The target is a cysteine protease, an enzyme that uses a cysteine to cleave peptide bonds. The binding site consists of an exposed beta strand, its neighbouring strand, and the helices and loops around them. All structures and binding effects described here are computed, not measured.

Target sequence: MNKCNKVFQDSFGKKGTCVTACIASLLQIDFNEVPRFIDLVEGIEPYQEKANEFYRLIFGFLNDNGYAMARYHYGNKDEYLPFHSDENFFYIVCGTSKRGNDHAVIYNNGFPYHDPHGDDGFVSDPFVAEVIYKVSE

Starting minibinder, 67 residues: MKRKFKQIEIYKNSIIFTNSNGEEIELTLEEVKERAKENGFDGSSDPKDPKFILDVYKLFVKLFKEK

Predicted starting complex, target first:
Amino acid sequence: MNKCNKVFQDSFGKKGTCVTACIASLLQIDFNEVPRFIDLVEGIEPYQEKANEFYRLIFGFLNDNGYAMARYHYGNKDEYLPFHSDENFFYIVCGTSKRGNDHAVIYNNGFPYHDPHGDDGFVSDPFVAEVIYKVSE
Amino acid sequence: MKRKFKQIEIYKNSIIFTNSNGEEIELTLEEVKERAKENGFDGSSDPKDPKFILDVYKLFVKLFKEK
Repeated sequence: MNKCNKVFQDSFGKKGTCVTACIASLLQIDFNEVPRFIDLVEGIEPYQEKANEFYRLIFGFLNDNGYAMARYHYGNKDEYLPFHSDENFFYIVCGTSKRGNDHAVIYNNGFPYHDPHGDDGFVSDPFVAEVIYKVSE
Repeated sequence: MKRKFKQIEIYKNSIIFTNSNGEEIELTLEEVKERAKENGFDGSSDPKDPKFILDVYKLFVKLFKEK
């Protein structure tokens, strides 16, 4: 995405809405127009099934709105973080927050740009970059 | 029944494509570059270039024909 509207999460900790906020930021829509994916998967066990359903819901929302997402699994920040572009290029980076939990933030062309938590702590040990792009009219 | 969705998972040396029916194709990055070239996609061969993503999606569409 080449534009980003900084949207902040409204829930924290185990029920943190960082992904909902990141998607709202990249699609430039209101927070309330994006499903609260973390709430929709509450109670699913084991964790792998919860994670599978979490991403299924995200892909579904994006596809239903004419978007797709590519997930880059290079395993370290030097391989994800810069994407080579002459223009703004916003994408999601998931990693470990300073609070010790998985967290999603927005990068612009390899630089931290927006932390939906609001404390600008961002993430360490990034494990995936998630690129959203328009695919249909 | 749960819908399945188009997924593109990019690893260091390969890409896994999953269609809305749950069918999977895995290609090496060399195979992706070769097939993109054969289909006239002249974006980037660098997976870190945003233009590469467009070629990968075009290839995804061609890999999963309606049957």

The binder's first strand pairs with the target's, with Ile8 and Ile10 making backbone hydrogen bonds along target Arg71 to His73. Its N-terminal loop lies against the helix bearing target Phe59 and Asn63, while its second helix covers target Val131, Tyr133 and Val135. Each round edits the best binder so far, the incumbent, which is replaced only when a variant ranks higher.

## Round 1

Changing Ile10 to Tyr and Lys12 to Leu sharply reduces predicted binding. In the incumbent, Ile10 sits in the paired strand against target Tyr72, and loop residue Lys12 forms a salt bridge with target Glu79. The variant cannot be placed reliably on the target. Crowding by tyrosine or loss of the charge could be responsible.

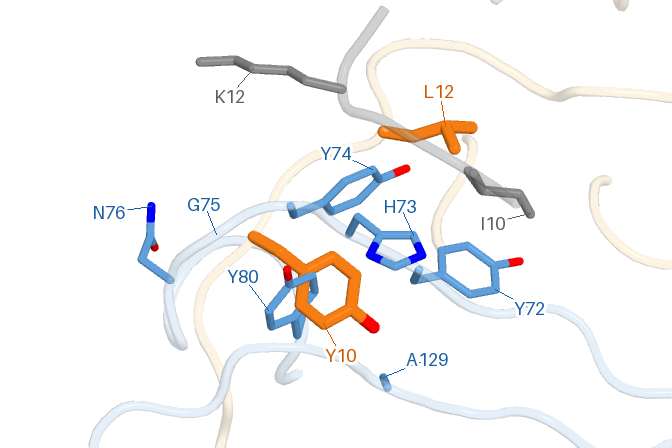
Ile10 to Tyr and Lys12 to Leu, overlaid on the incumbent's pose, with old side chains gray, new ones orange and target residues, including Tyr72, His73 and Tyr74, blue. The close-ups each come from a single predicted structure, whose polar contacts are dashed; the description keeps to bonds found in a majority of the models.

## Round 2

With Lys6 to Asn, predicted binding is unchanged. The backbone of this strand residue loses its hydrogen bond to target Asn63, and asparagine only grazes target Phe59 and Asn63. Elsewhere, binder Lys2 loses a salt bridge while binder Leu54 gains packing against target Tyr133, so the changes may offset one another.

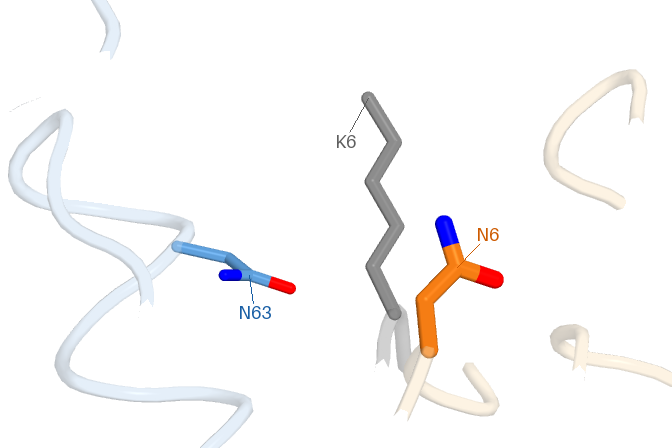
Lys6 to Asn beside target Asn63.

## Round 3

Asn39 to Tyr, Lys48 to Phe and Tyr57 to His together give a predicted gain, and all three are kept. Loop residue Lys48 only skims the target, whereas phenylalanine packs against target Tyr74, Tyr80 and Phe83, an aromatic patch that plausibly suits a ring better than a charged chain. In the second helix, His57 gives up contact with target Ala68, stays against target Tyr133 and Val135, and adds a hydrogen bond to Tyr133. Position 39, in the first helix, makes no lasting contact. The gain cannot be assigned to any one edit.

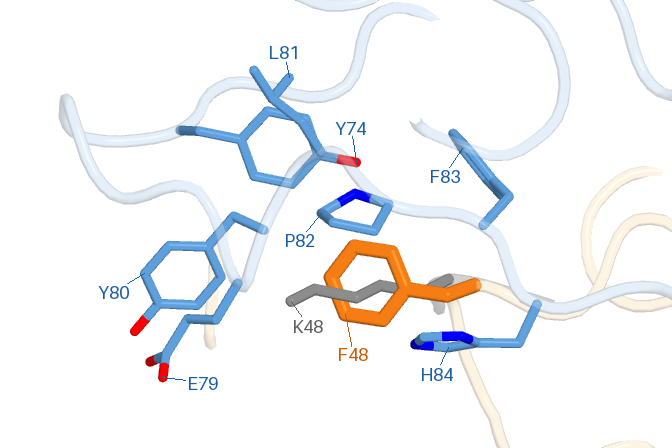
Lys48 to Phe among target Tyr74, Tyr80, Pro82 and Phe83.

## Round 4

The variant with Lys12 to Tyr and Phe48 to Met ranks lower. Methionine touches target Glu79 in place of the three aromatic residues, and Tyr12 loses the packing that lysine has against target Tyr80. A flexible chain may be a poor substitute for a flat ring at position 48, although either loop edit could account for the loss.

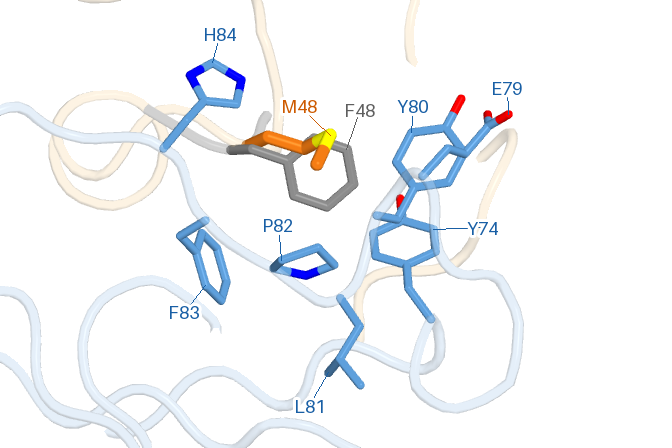
Phe48 to Met near target Tyr74, Glu79, Tyr80 and Phe83.

## Round 5

Lys6 to Ser and Ile8 to Tyr, both in the first strand, bring a predicted loss. Ser6 recovers the backbone hydrogen bond to target Asn63. Tyr8 retains the strand pairing and the contact with target Ala70, and also reaches target Tyr133. Yet the binder shifts on the target, suggesting that the large ring fits only by displacing its surroundings. Added contacts need not make a better interface.

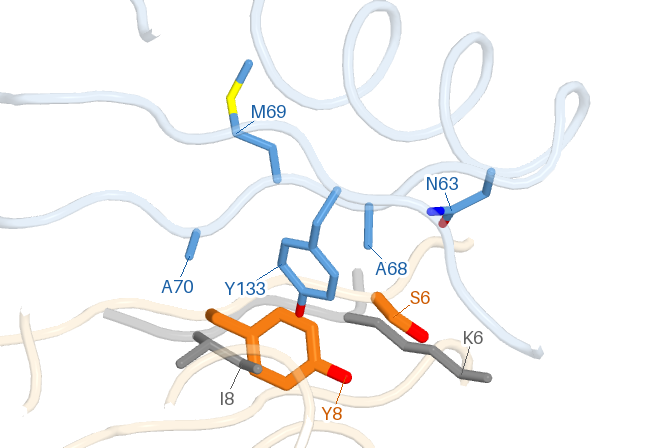
Ile8 to Tyr and Lys6 to Ser with target Asn63, Ala70 and Tyr133.

## Round 6

Glu9 to Asp improves predicted binding and enters the incumbent. From the paired strand, either acid forms a salt bridge with target Arg71 and both hydrogen bonds to and rests against target His73. Aspartate is one methylene shorter, so it may make the same interactions with less flexibility to give up. The binder's N-terminal loop also exchanges contacts, gaining salt bridges to target Glu53 and Asp64.

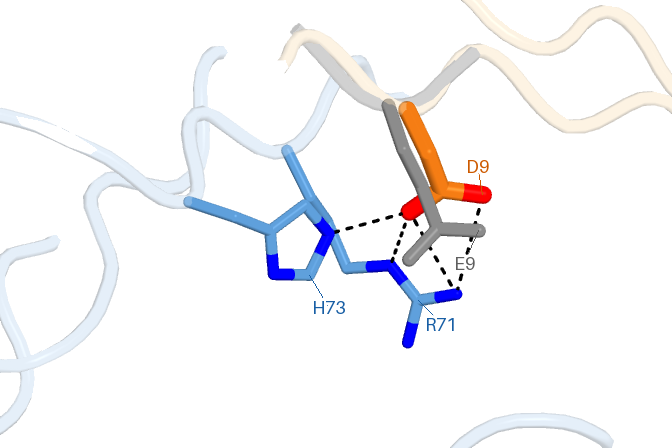
Glu9 to Asp facing target Arg71 and His73.

## Round 7

Phe5 to Arg and Phe48 to Glu cause a large predicted loss. In the incumbent, Phe5 lies along the target helix from Arg56 to Asn63, and Phe48 meets target Tyr72, Tyr74, Pro82 and Phe83. No dependable pose emerges for the variant. Both edits put a charge where a loop offers a hydrophobic ring, and the cost of stripping water from those charges is a likely obstacle.

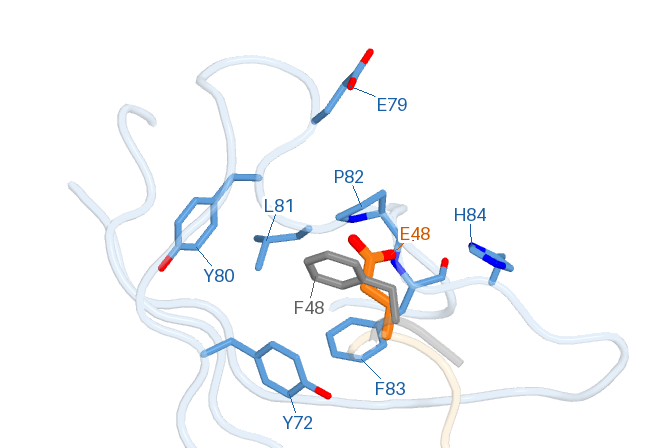
Phe48 to Glu, overlaid on the incumbent's pose, near target Tyr72, Pro82 and Phe83.

## Round 8

Ser20 to Gln and Phe48 to His leave predicted binding unchanged, so the incumbent stays. Loop position 20 has no stable target contact in either form. His48 keeps the packing against target Phe83 and a backbone hydrogen bond with target His84, but loses phenylalanine's other contacts. A smaller, more polar ring appears to be enough here.

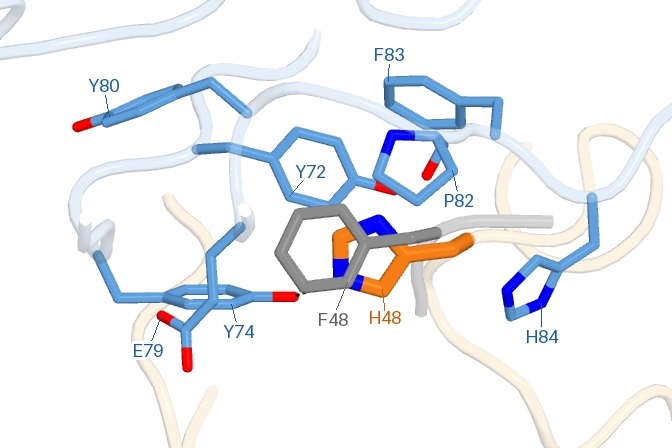
Phe48 to His with target Tyr72, Tyr74, Phe83 and His84.

## Round 9

On its own, Phe5 to Leu reduces predicted binding. Leucine touches target Ala68 but no longer covers target Arg56, Phe59, Gly60 and Asn63. Because both side chains are hydrophobic, the comparison suggests that this loop position depends on the size and flat face of the ring as well.

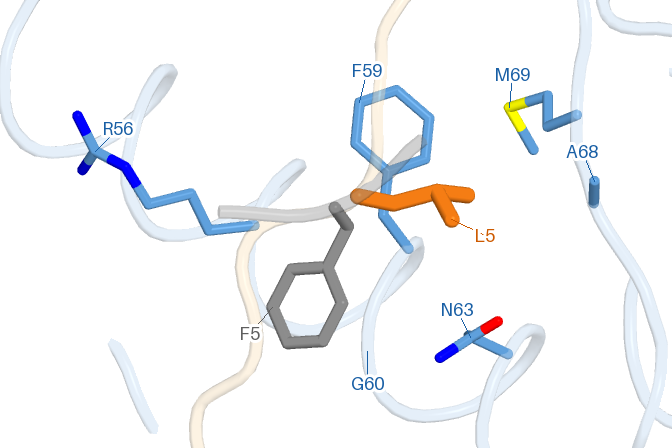
Phe5 to Leu near target Arg56, Phe59, Asn63 and Ala68.

## Round 10

Gln7 to Asp ranks about level with the incumbent and is not kept. This strand position remains against target Phe59 and gains a salt bridge with target Arg71, while binder Lys12 gains one with target Glu79. However, the N-terminal loop loses its bridges to target Glu53 and Asp64, which may cancel any benefit.

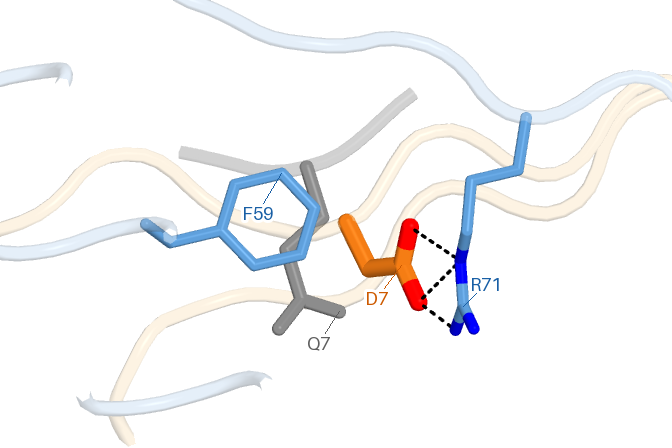
Gln7 to Asp with target Phe59 and Arg71.

## Round 11

The combination of Gln7 to His and Pro47 to Ile ranks higher and becomes the incumbent. His7, like glutamine, rests against target Phe59. Loop residue Ile47 preserves a backbone hydrogen bond to target Tyr72 and adds packing against target Tyr72 and Tyr74. The strand pairing also lengthens, as binder Ile8 gains a backbone hydrogen bond with target Met69. Either the added packing or the longer pairing could contribute.

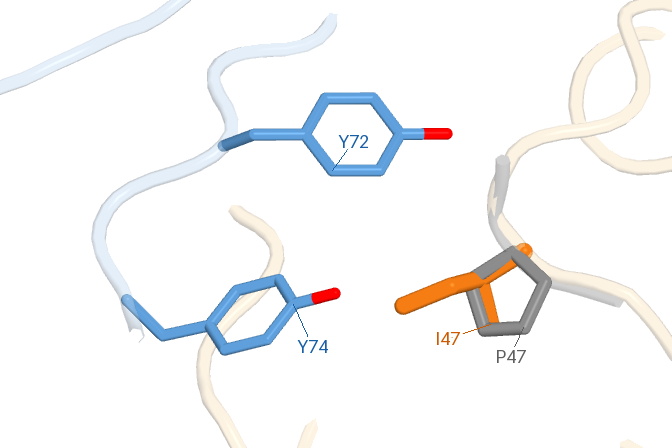
Pro47 to Ile beside target Tyr72 and Tyr74.

## Round 12

After His7 to Ala and Asp9 to Arg, predicted binding is greatly reduced. Alanine still touches target Phe59, but Arg9 loses the salt bridge with target Arg71 and the contacts with target His73, and places a positive charge beside Arg71. The backbone bond to target Met69 disappears too. Charge repulsion is the likeliest explanation, though the smaller side chain at position 7 may add to the loss.

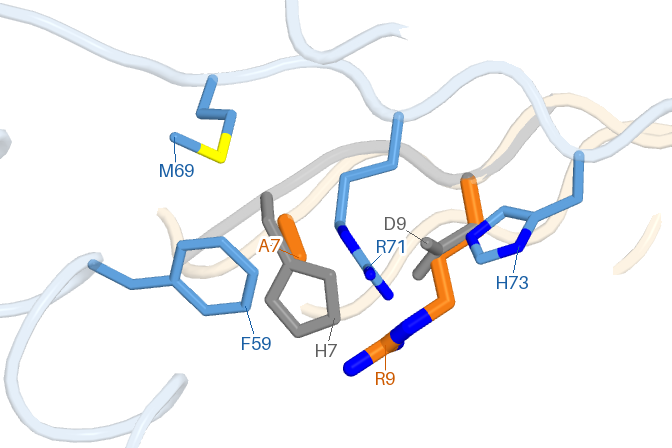
Asp9 to Arg and His7 to Ala opposite target Phe59, Met69, Arg71 and His73.

## Round 13

Ile47 to Leu and His57 to Tyr produce neither a predicted gain nor a loss. Leu47 keeps the backbone bond to target Tyr72 without isoleucine's packing. Tyr57 lies against target Tyr133 and Val135 without histidine's hydrogen bond. Neither lost interaction seems essential, a reason for caution in crediting them with earlier gains.

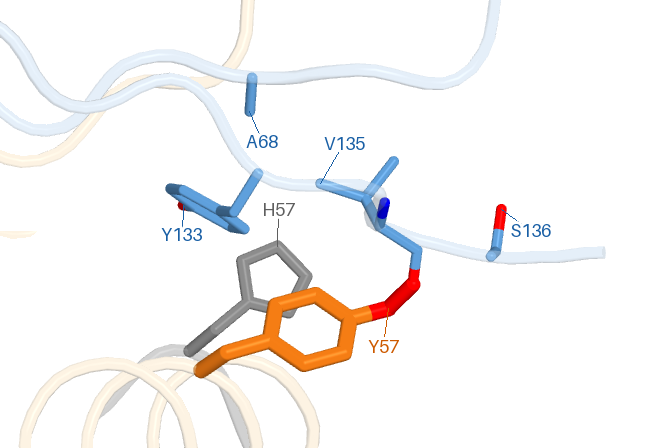
His57 to Tyr near target Ala68, Tyr133 and Val135.

## Round 14

With Met1 to His, Ile53 to Val and His57 to Tyr, predicted binding holds steady. The N-terminal residue makes no lasting contact, and Tyr57 behaves as before. In the second helix, Val53 loses touch with target Ala70 but still meets target Tyr72, Val131 and Tyr133. This patch apparently accepts a slightly smaller branched side chain.

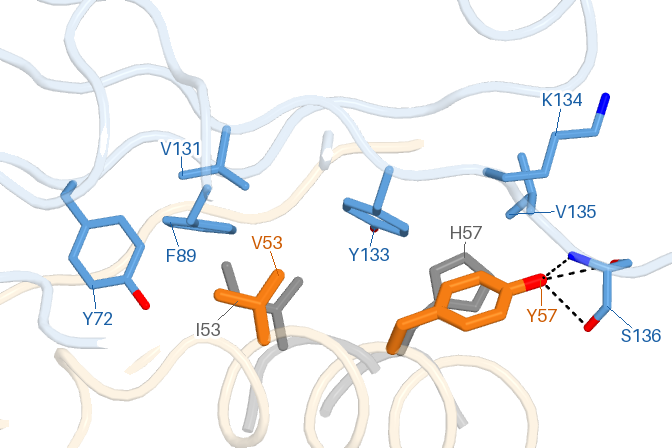
Ile53 to Val and His57 to Tyr with target Tyr72, Val131, Tyr133 and Val135.

## Round 15

Ser45 to Thr leaves the ranking essentially unchanged. Neither side chain at this loop position engages the target consistently, so the added methyl group probably has little to act on. The incumbent is still the design from round 11.

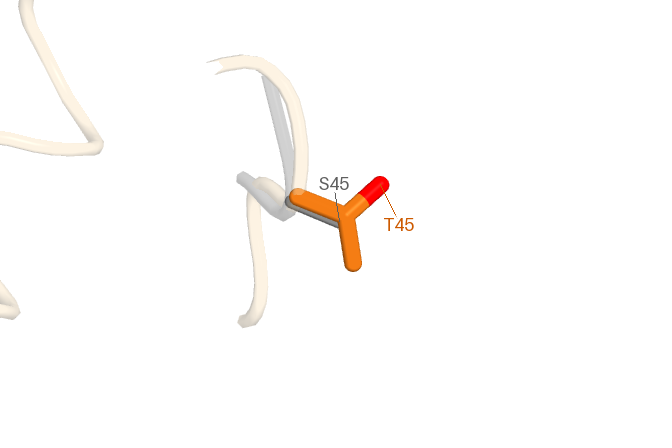
Ser45 to Thr, with no target residue near enough to be shown.

## Round 16

Lys6 to Ser and Ser14 to Lys improve predicted binding, and both are carried forward. The incumbent's Lys6 only brushes target Phe59 and Asn63, whereas Ser6 makes a backbone hydrogen bond to Asn63. Neighbouring binder Phe5 gains packing against target Ala68 and Val135. Serine may let this segment settle closer, but an indirect effect of Lys14, which sits in the second strand without steady target contact, cannot be excluded. In hindsight, Tyr8 is the more likely cause of the loss in round 5.

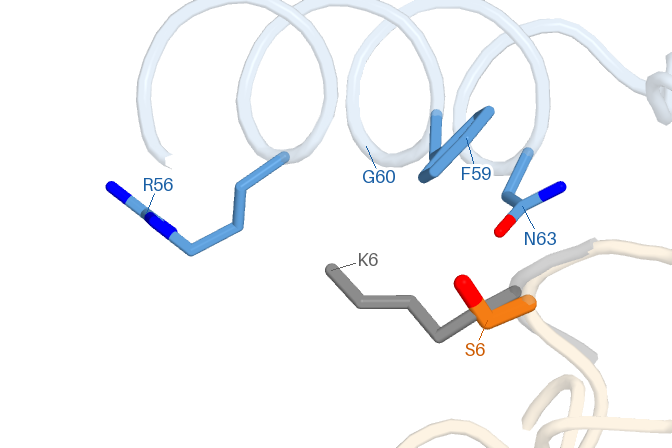
Lys6 to Ser alongside target Arg56, Phe59, Gly60 and Asn63.

## Round 17

Arg3 to Ile results in a predicted loss. Arginine in the N-terminal loop lies against target Asn63, while isoleucine finds no steady partner. A long, polar side chain probably suits this part of the target helix better than a short, branched hydrophobic one.

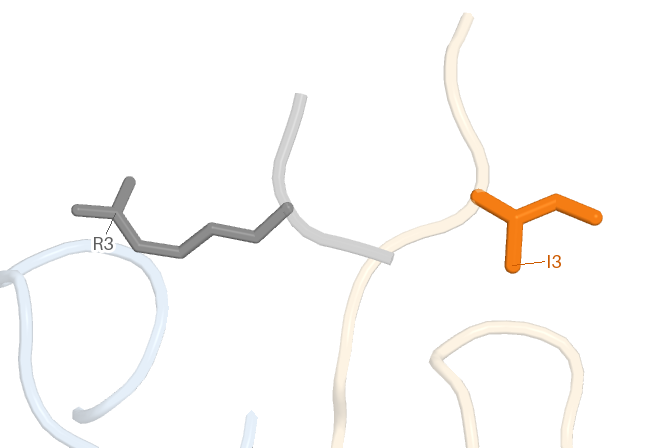
Arg3 to Ile, with the incumbent overlaid on the variant's pose and no target residue near enough to be shown.

## Round 18

The variant carrying Ile10 to Lys and Tyr11 to Trp ranks far lower. In the incumbent, Ile10 lies against target Tyr72 within the strand pairing, and Tyr11, in the following loop, lies against target His73. The variant's pose is too uncertain to yield contacts. As in round 1, replacing Ile10 accompanies a large loss, which suggests a preference for a compact hydrophobic residue, but neither round tests that edit alone.

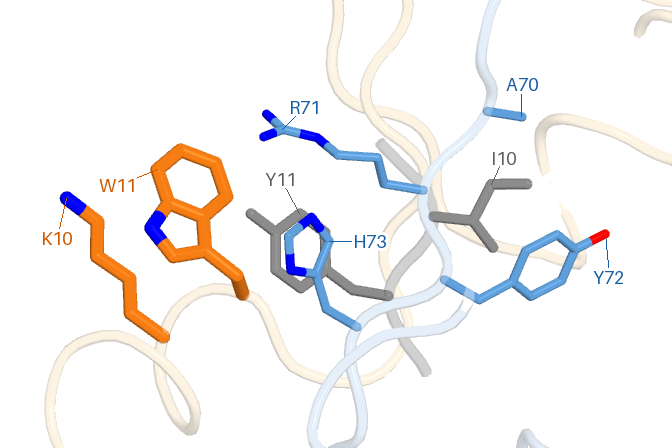
Ile10 to Lys and Tyr11 to Trp, overlaid on the incumbent's pose, along target Ala70 to His73.

## Round 19

Ser20 to Glu and Leu54 to Asn make no appreciable difference to predicted binding, and neither is kept. Loop position 20 again has no stable target contact. In the second helix, Leu54 only grazes target Tyr133, and asparagine is similarly marginal beside target Tyr133 and Lys134. A polar residue is probably tolerated because there is little packing to lose.

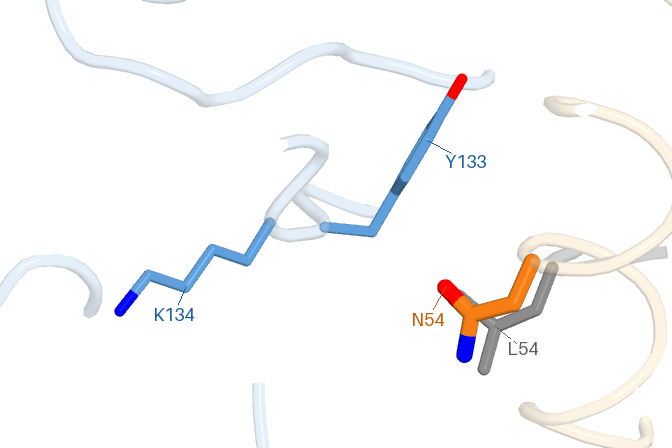
Leu54 to Asn near target Tyr133 and Lys134.

The best design overall is the incumbent from round 16, which ranks far above the start in predicted binding and has a confidently modelled interface. It carries Lys6 to Ser, Gln7 to His, Glu9 to Asp, Ser14 to Lys, Asn39 to Tyr, Pro47 to Ile, Lys48 to Phe and Tyr57 to His.

Final sequence: MKRKFSHIDIYKNKIIFTNSNGEEIELTLEEVKERAKEYGFDGSSDIFDPKFILDVHKLFVKLFKEK

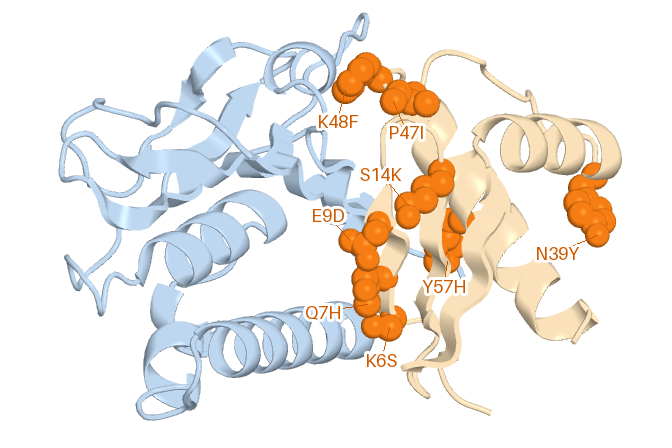
The final complex, with the target pale blue, the binder pale orange and side chains that differ from the start as orange spheres.

Against this target, the predictions favor a binder strand paired with target Met69 to His73. On that strand they favor isoleucine at positions 8 and 10, over target Ala70 and Tyr72, and an acid at position 9, preferably aspartate, facing target Arg71 and His73. Binder Ser6, His7 and Ile47 belong to the best arrangement, though none is tested alone.

Flanking the strand, the predictions favor aromatic rings: phenylalanine at binder position 5 near the target helix, and phenylalanine or histidine at position 48 against target Phe83. Arginine is preferred to isoleucine at binder position 3. The second helix is more tolerant, covering the surface around target Tyr133 with isoleucine or valine at position 53 and histidine or tyrosine at position 57.

The predictions argue against leucine at binder position 5 and, on the evidence of paired edits, against a positive charge at 9, a bulky ring at 8 or 10, methionine at 48, and charged replacements for the hydrophobic residues at 5, 10 and 48.